# Reading a minibinder interface, one swap at a time

The target is a GAD-like domain-containing protein.

Target sequence: MLHPDYAKDFKELFGEPIDKVEVPEDLIKKYRGKLPESILEQWRIIGFAGYLNGLYWITNPDDYAEVIYDWLEDTPLPDDDVYHVLARSAFGELLIWGERNYGRYYIKTMEGILHDNGLQEEGAEFYGDLFFFYSDKDSLDHIDKNGKKLFDRAVKKLGVLKADEMYAFEPALAFGGEESLTYLAKVNLPVHMKLLKQVTPLRLRTFEDLSAALYGTPYSVDDLTSGQNAESQYQESVQAGEVCPRTGYWTTPAQPDTRHYCKKGKVFPEVKEQDWGEVYWYWDGED

Starting minibinder: SYQAYVARKRALKHLKIFLKVMKKHGKFSDDDDVLLKVLRKQFPGVDDEIIKEAIKEFKEEIKK

Predicted structure:
Amino acid sequence: MLHPDYAKDFKELFGEPIDKVEVPEDLIKKYRGKLPESILEQWRIIGFAGYLNGLYWITNPDDYAEVIYDWLEDTPLPDDDVYHVLARSAFGELLIWGERNYGRYYIKTMEGILHDNGLQEEGAEFYGDLFFFYSDKDSLDHIDKNGKKLFDRAVKKLGVLKADEMYAFEPALAFGGEESLTYLAKVNLPVHMKLLKQVTPLRLRTFEDLSAALYGTPYSVDDLTSGQNAESQYQESVQAGEVCPRTGYWTTPAQPDTRHYCKKGKVFPEVKEQDWGEVYWYWDGED
Amino acid sequence: SYQAYVARKRALKHLKIFLKVMKKHGKFSDDDDVLLKVLRKQFPGVDDEIIKEAIKEFKEEIKK
């Protein structure tokens, strides 16, 4: 079946919109030739709106042009492509489309991570059909210092986001801010994005780095800590809240005297009441 | 658990959307081993059992 079911598939995954704005025809004309027709067709159906009660926002790229320029200007990305923010999370994850690179990159602004998903060797229409469907409730959520999901608690404490709002930690993570509901605030997104850019170094995370972390293959293309963490970089590791790649026993510095058995496909156990910030689990063997 | 069931159902839906897009663009293969290899790359961390179930269900759906 060809993709006549955008409306059905999107509704099943993402529910009903909030604050929906229909995409104007002149905006569709403006972006013809820059975005694939598959994205422009989806825009007519899904609009610019919040989904999953404001966890997932389909964005007007015009509203984010300054933001994405500022965030990428110190990287090599602008030298050979033009990038558009087509979606974002409640926590400032920017889902971007490159006119030549398609959905290759995305940015976690609070953490200062530029993710490189690798070359997208199929055509623009192929990735355009998929772009809005890669995200889900679990991937868009943020995990607190205790390994607990934040979004539902954030909505309860702080209220549902408007289209120009996000949840953010104050102080920022780059200043040693704590990833907890207590320090989570509802902020103006454009203003906060400028603040985060000024204080948050952007670090590239590639598939090779993820592969080494997940499968224990020793390597570092961007080995910024080689003298300090050389042996730990060669040990398979996964961040808490991410999916376990390999059934067996895993350890974390946050619980130095314990081993956790985790099955492939399950989310790693979270560590409550710890001072380590981000929690990583390290492969320790099958038995 | 109910939460594991819901997560599995979402994963199946995402995998079937990907397969549908593959078919639309002429990238679909009847060879399950080829599909499994492609889907592993696109959905790292999803269990092979879930990927195989998605392939089976999708193939049944397109026979209609």

All the structures and outcomes described here come from computation, and none has been measured in the lab.

## 1. R10→W

R10→W is predicted to be strongly deleterious. In the starting design, R10 sits on the binder's first helix and forms a salt bridge with the target's D138. Tryptophan trades that flexible, positively charged arm for a rigid, neutral ring system. The mutant has no reliable docked position, so the lost charge and the added bulk are both possible causes.

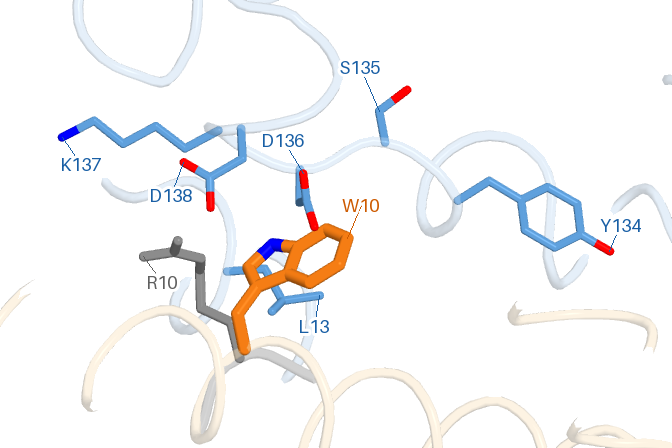
R10→W overlaid on the earlier pose near target L13 and Y134 through D138, with the old side chain in gray, the new one in orange and target residues in blue. The close-ups each come from a single predicted structure, whose polar contacts are dashed; the description keeps to bonds found in a majority of the models.

## 2. H25→L

H25→L scores far below the starting design. The binder's H25, at the end of the first helix, rests against the target's E125 and F126 and hydrogen-bonds to its D129. Leucine might suit the phenylalanine, but it has nothing to offer either acidic neighbor. The model can no longer place the binder with confidence, which suggests that this spot needs more than a greasy surface.

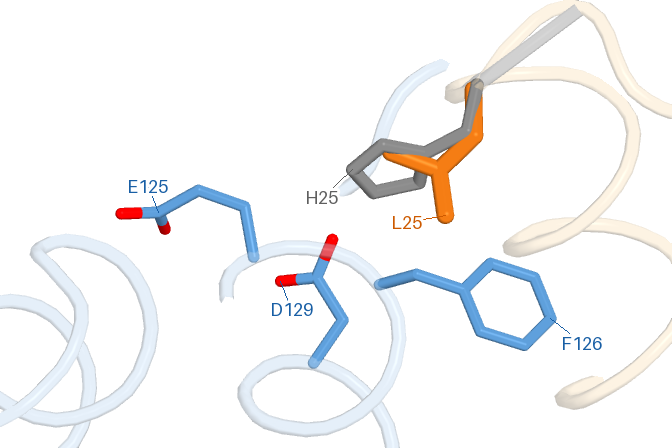
H25→L overlaid on the earlier pose, beside target E125, F126 and D129.

## 3. K27→H

The predicted effect of K27→H is sharply negative. K27 lies in the loop after the binder's first helix, touching the target's F126 and forming a salt bridge with its E122. Lysine can do both because its charge sits at the tip of a hydrocarbon chain. Histidine is shorter and mostly uncharged at neutral pH, which may be why no convincing complex emerges.

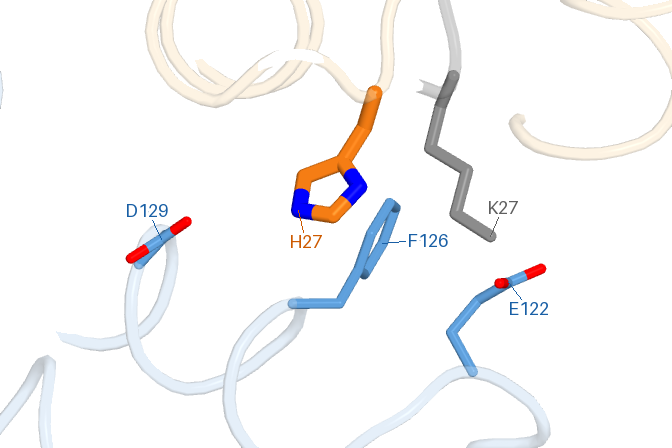
K27→H with target E122, F126 and D129.

## 4. H25→I

With H25→I, the binder is predicted to bind much worse, and its placement is again uncertain. Like leucine, isoleucine cannot replace the hydrogen bond to the target's D129, and it lacks the flat ring that lay against E125 and F126. Two differently shaped hydrophobic residues giving the same result points toward something specific in histidine's chemistry.

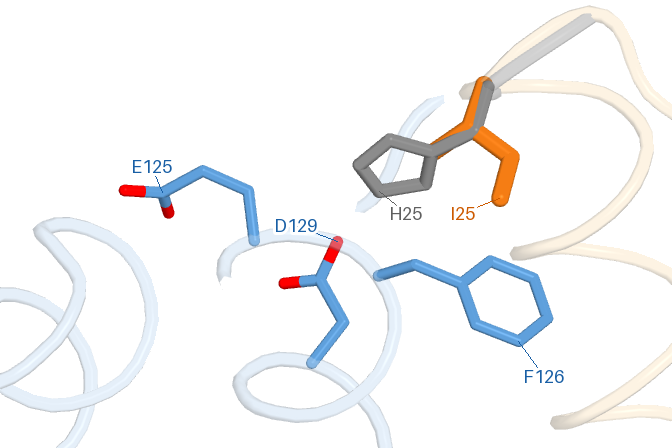
H25→I superimposed on the earlier pose, next to target E125, F126 and D129.

## 5. R10→E

R10→E scores below the starting design. Reversing the charge removes the salt bridge to the target's D138, and the glutamate finds no lasting partner. The binder shifts, and its K24 loses touch with the target's L2. Repulsion is plausible, but neutral tryptophan fares even worse, so the loss of arginine is the simpler shared explanation.

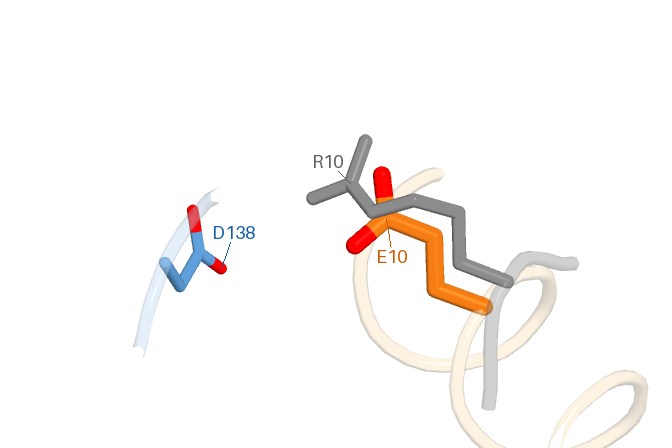
R10→E with target D138.

## 6. F18→V

F18→V is predicted to be very harmful. From the binder's first helix, F18 spans two hydrophobic target residues, F126 and L130. The smaller valine reaches only L130, the binder moves, and the contact between its K24 and the target's L2 disappears. It seems that a side chain here needs enough size to cover the whole patch.

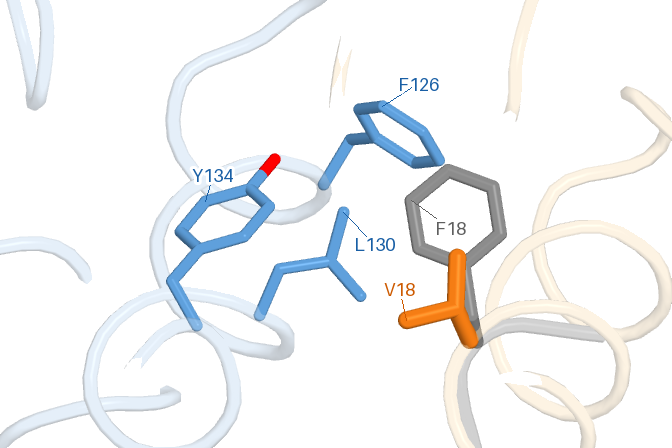
F18→V with target F126, L130 and Y134.

## 7. V21→R

For V21→R, the predicted effect is negative and large. V21, one helical turn past F18, nestles among the target's F126, D129 and L130. Arginine could in principle pair with the aspartate, but it also brings a long, charged side chain into a snug and largely hydrophobic spot. That mismatch probably explains why the model finds no dependable binding mode.

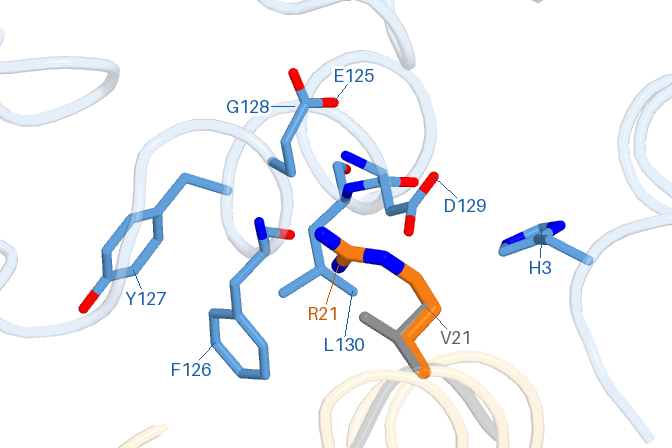
V21→R overlaid on the earlier pose, with target H3 and E125 through L130.

## 8. H14→V

H14→V is predicted to be deleterious. On the binder's first helix, H14 touches the target's L13 and D136 and hydrogen-bonds to the backbone of F133. Valine keeps only the L13 contact. The binder resettles, adding a hydrogen bond from R10 to the target's L13 backbone and bringing K24 and F43 against target P4 and Y134, respectively. These gains apparently do not make up for the missing polar ring.

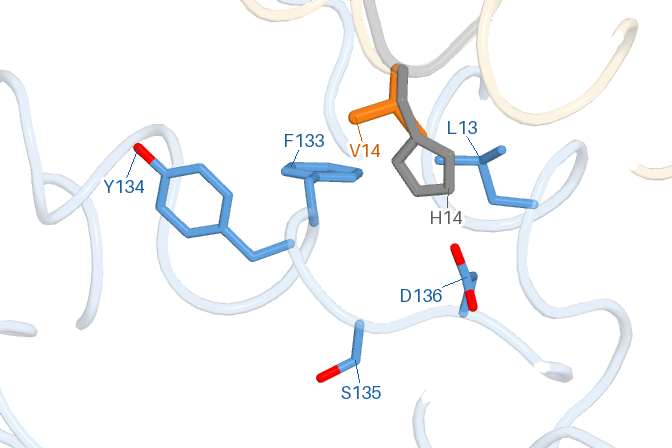
H14→V with target L13 and F133 through D136.

## 9. Q42→R

Q42→R is predicted to be beneficial, and this mutant becomes the current lead. Q42, on the binder's second helix, only grazes the target's Y134. Arginine forms salt bridges with the target's E121 and E122, plus hydrogen bonds to Y127 and the backbone of L119. Its positively charged tip has several hydrogen-bond donors, a natural match for this acidic cluster.

The binder also shifts, and its K27 gives up the salt bridge to E122. In the new arrangement, the binder's R10 lies against the target's L214 and Y215.

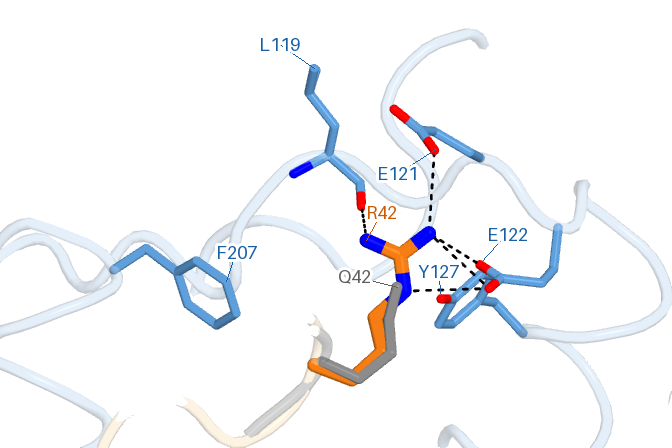
Q42→R with target L119, E121, E122, Y127 and F207, the old binder overlaid on the new pose.

## 10. G45→Y

G45→Y scores well below the current lead. G45 sits in a binder loop, where its backbone hydrogen-bonds to the target's S211. Tyrosine loses that bond and merely brushes the target's L210 and Y215. As the binder moves, its A7 leaves Y215 and its R10 leaves L214, although R10, K13 and H14 find other contacts. Glycine probably permits a close approach or a backbone turn that tyrosine cannot.

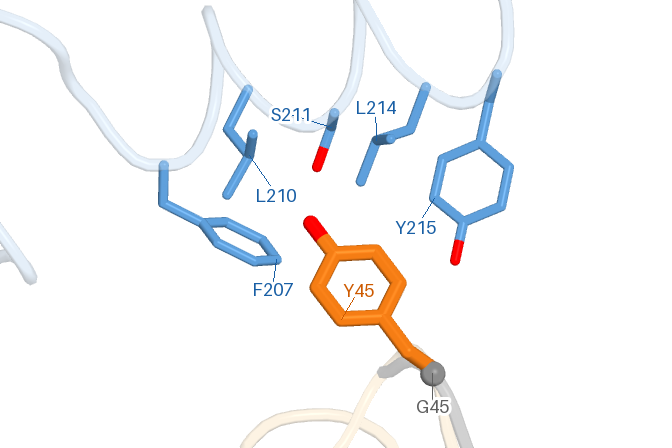
G45→Y with target F207, L210, S211, L214 and Y215, the old binder overlaid on the new pose.

## 11. R10→F

The R10→F mutant is predicted to bind far worse than the current lead. Here the binder's R10 lies along the target's L214 and Y215 and hydrogen-bonds to the L214 backbone. Phenylalanine might seem a good fit for such neighbors, yet it makes no stable contact.

The binder slides, bringing its K13 and H14 onto the target's L13. Meanwhile, its A7 and A11 come off target Y215, and K13 loses its salt bridge to target D136. Across both poses, arginine's combination of reach and a positive, hydrogen-bonding tip appears hard to replace.

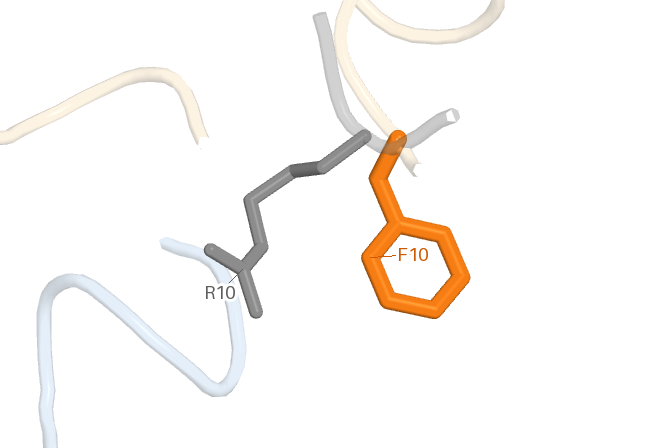
R10→F with the old binder overlaid on the new pose and no target residue near enough to draw.

## 12. K41→F

K41→F is predicted to be highly detrimental. K41, on the binder's second helix, forms a salt bridge with the target's E121. Phenylalanine instead settles against the target's F207, and the pose changes. The binder's K13 gains contacts with target D9 and E12, but its A7 and R10 lose their hold on Y215 and L214. The aromatic contact seems a poor exchange for the charge pair and the original alignment.

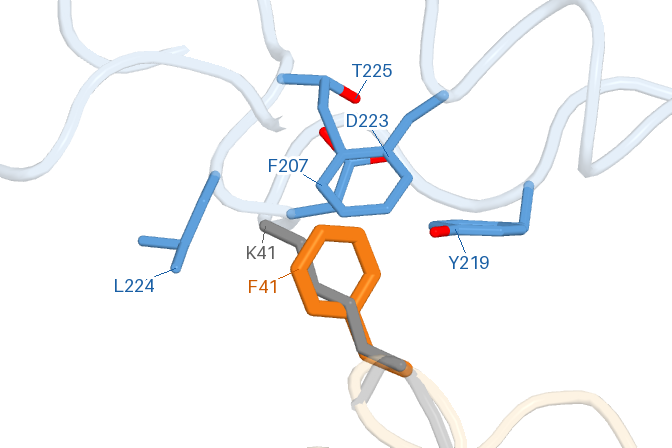
K41→F with target F207, Y219, D223, L224 and T225, the old binder overlaid on the new pose.

## 13. K24→A

K24→A is predicted to be neutral, so the current lead keeps its lysine. Near the end of the binder's first helix, K24 forms a salt bridge with the target's D129 and a hydrogen bond with its Y6. Alanine drops both and touches the target's H3.

The binder's K20 and V21 also meet H3, and its H25 hydrogen-bonds to the target's M1 backbone. At the same time, some contacts with target Y134 and L214 fade. The gains may offset the losses, or the salt bridge may contribute little in the first place.

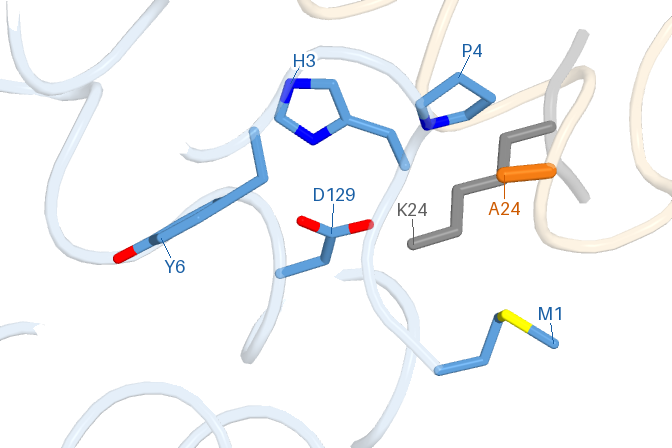
K24→A with target M1, H3, P4, Y6 and D129.

## 14. K13→R

K13→R scores above the current lead and takes its place, carrying Q42→R along. The lysine, on the binder's first helix, forms a salt bridge with the target's D136. Arginine keeps that bridge, packs against D136 and adds hydrogen bonds to the target backbone at F133, Y134 and S135. Since the charge is unchanged, the gain likely comes from arginine's broader tip, which can engage several backbone oxygens at once.

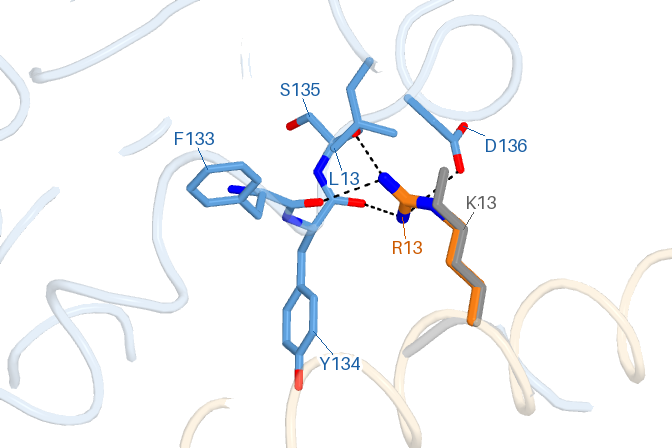
K13→R with target L13 and F133 through D136, the old binder overlaid on the new pose.

## 15. H25→T

The predicted effect of H25→T is severely negative, and the model cannot settle on a trustworthy complex. The binder's H25 still rests on the target's E125 and F126 and hydrogen-bonds to D129. Threonine can donate a hydrogen bond, but it is short and has no ring. Together with the leucine and isoleucine mutants, this suggests that the site needs histidine's reach, shape and polarity in combination.

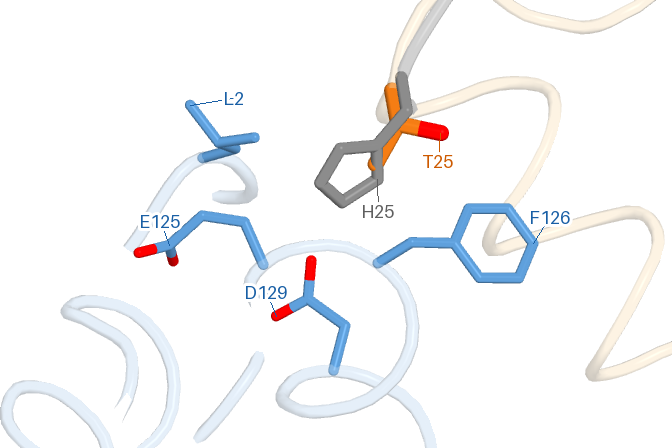
H25→T overlaid on the earlier pose, with target L2, E125, F126 and D129.

## What the target wants

The best design overall is Q42→R + K13→R. It scores far above the starting design, and its interface is modelled with confidence.

Final sequence: SYQAYVARKRALRHLKIFLKVMKKHGKFSDDDDVLLKVLRKRFPGVDDEIIKEAIKEFKEEIKK

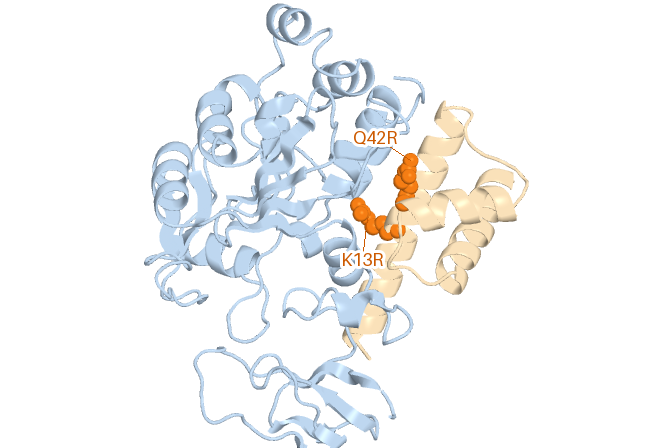
The final complex, with the target in pale blue, the binder in pale orange and the side chains changed by K13→R + Q42→R as orange spheres.

The predictions favor a hydrophobic core on the binder's first helix, with a large ring at F18 and a compact side chain at V21 covering the target's F126 and L130. The binder's I17 and M22 extend this surface, though neither is tested.

Around that core, they favor positive side chains with several partners: binder R13 at target F133 through D136, R42 at E121, E122 and Y127, and R10 at L214 and Y215. The binder's K41 and K27 are best kept as lysines, while K24 tolerates alanine. Histidine is preferred at binder positions 14 and 25, where it both packs and hydrogen-bonds, to target Y134 and Y215 in the first case and D129 in the second. Glycine suits binder position 45, close against the target's S211.

The swaps to avoid, according to these predictions, are those that shrink F18, put a long charged residue at V21, add bulk at G45, strip either histidine of its ring, or replace R10 or K41 with an aromatic residue.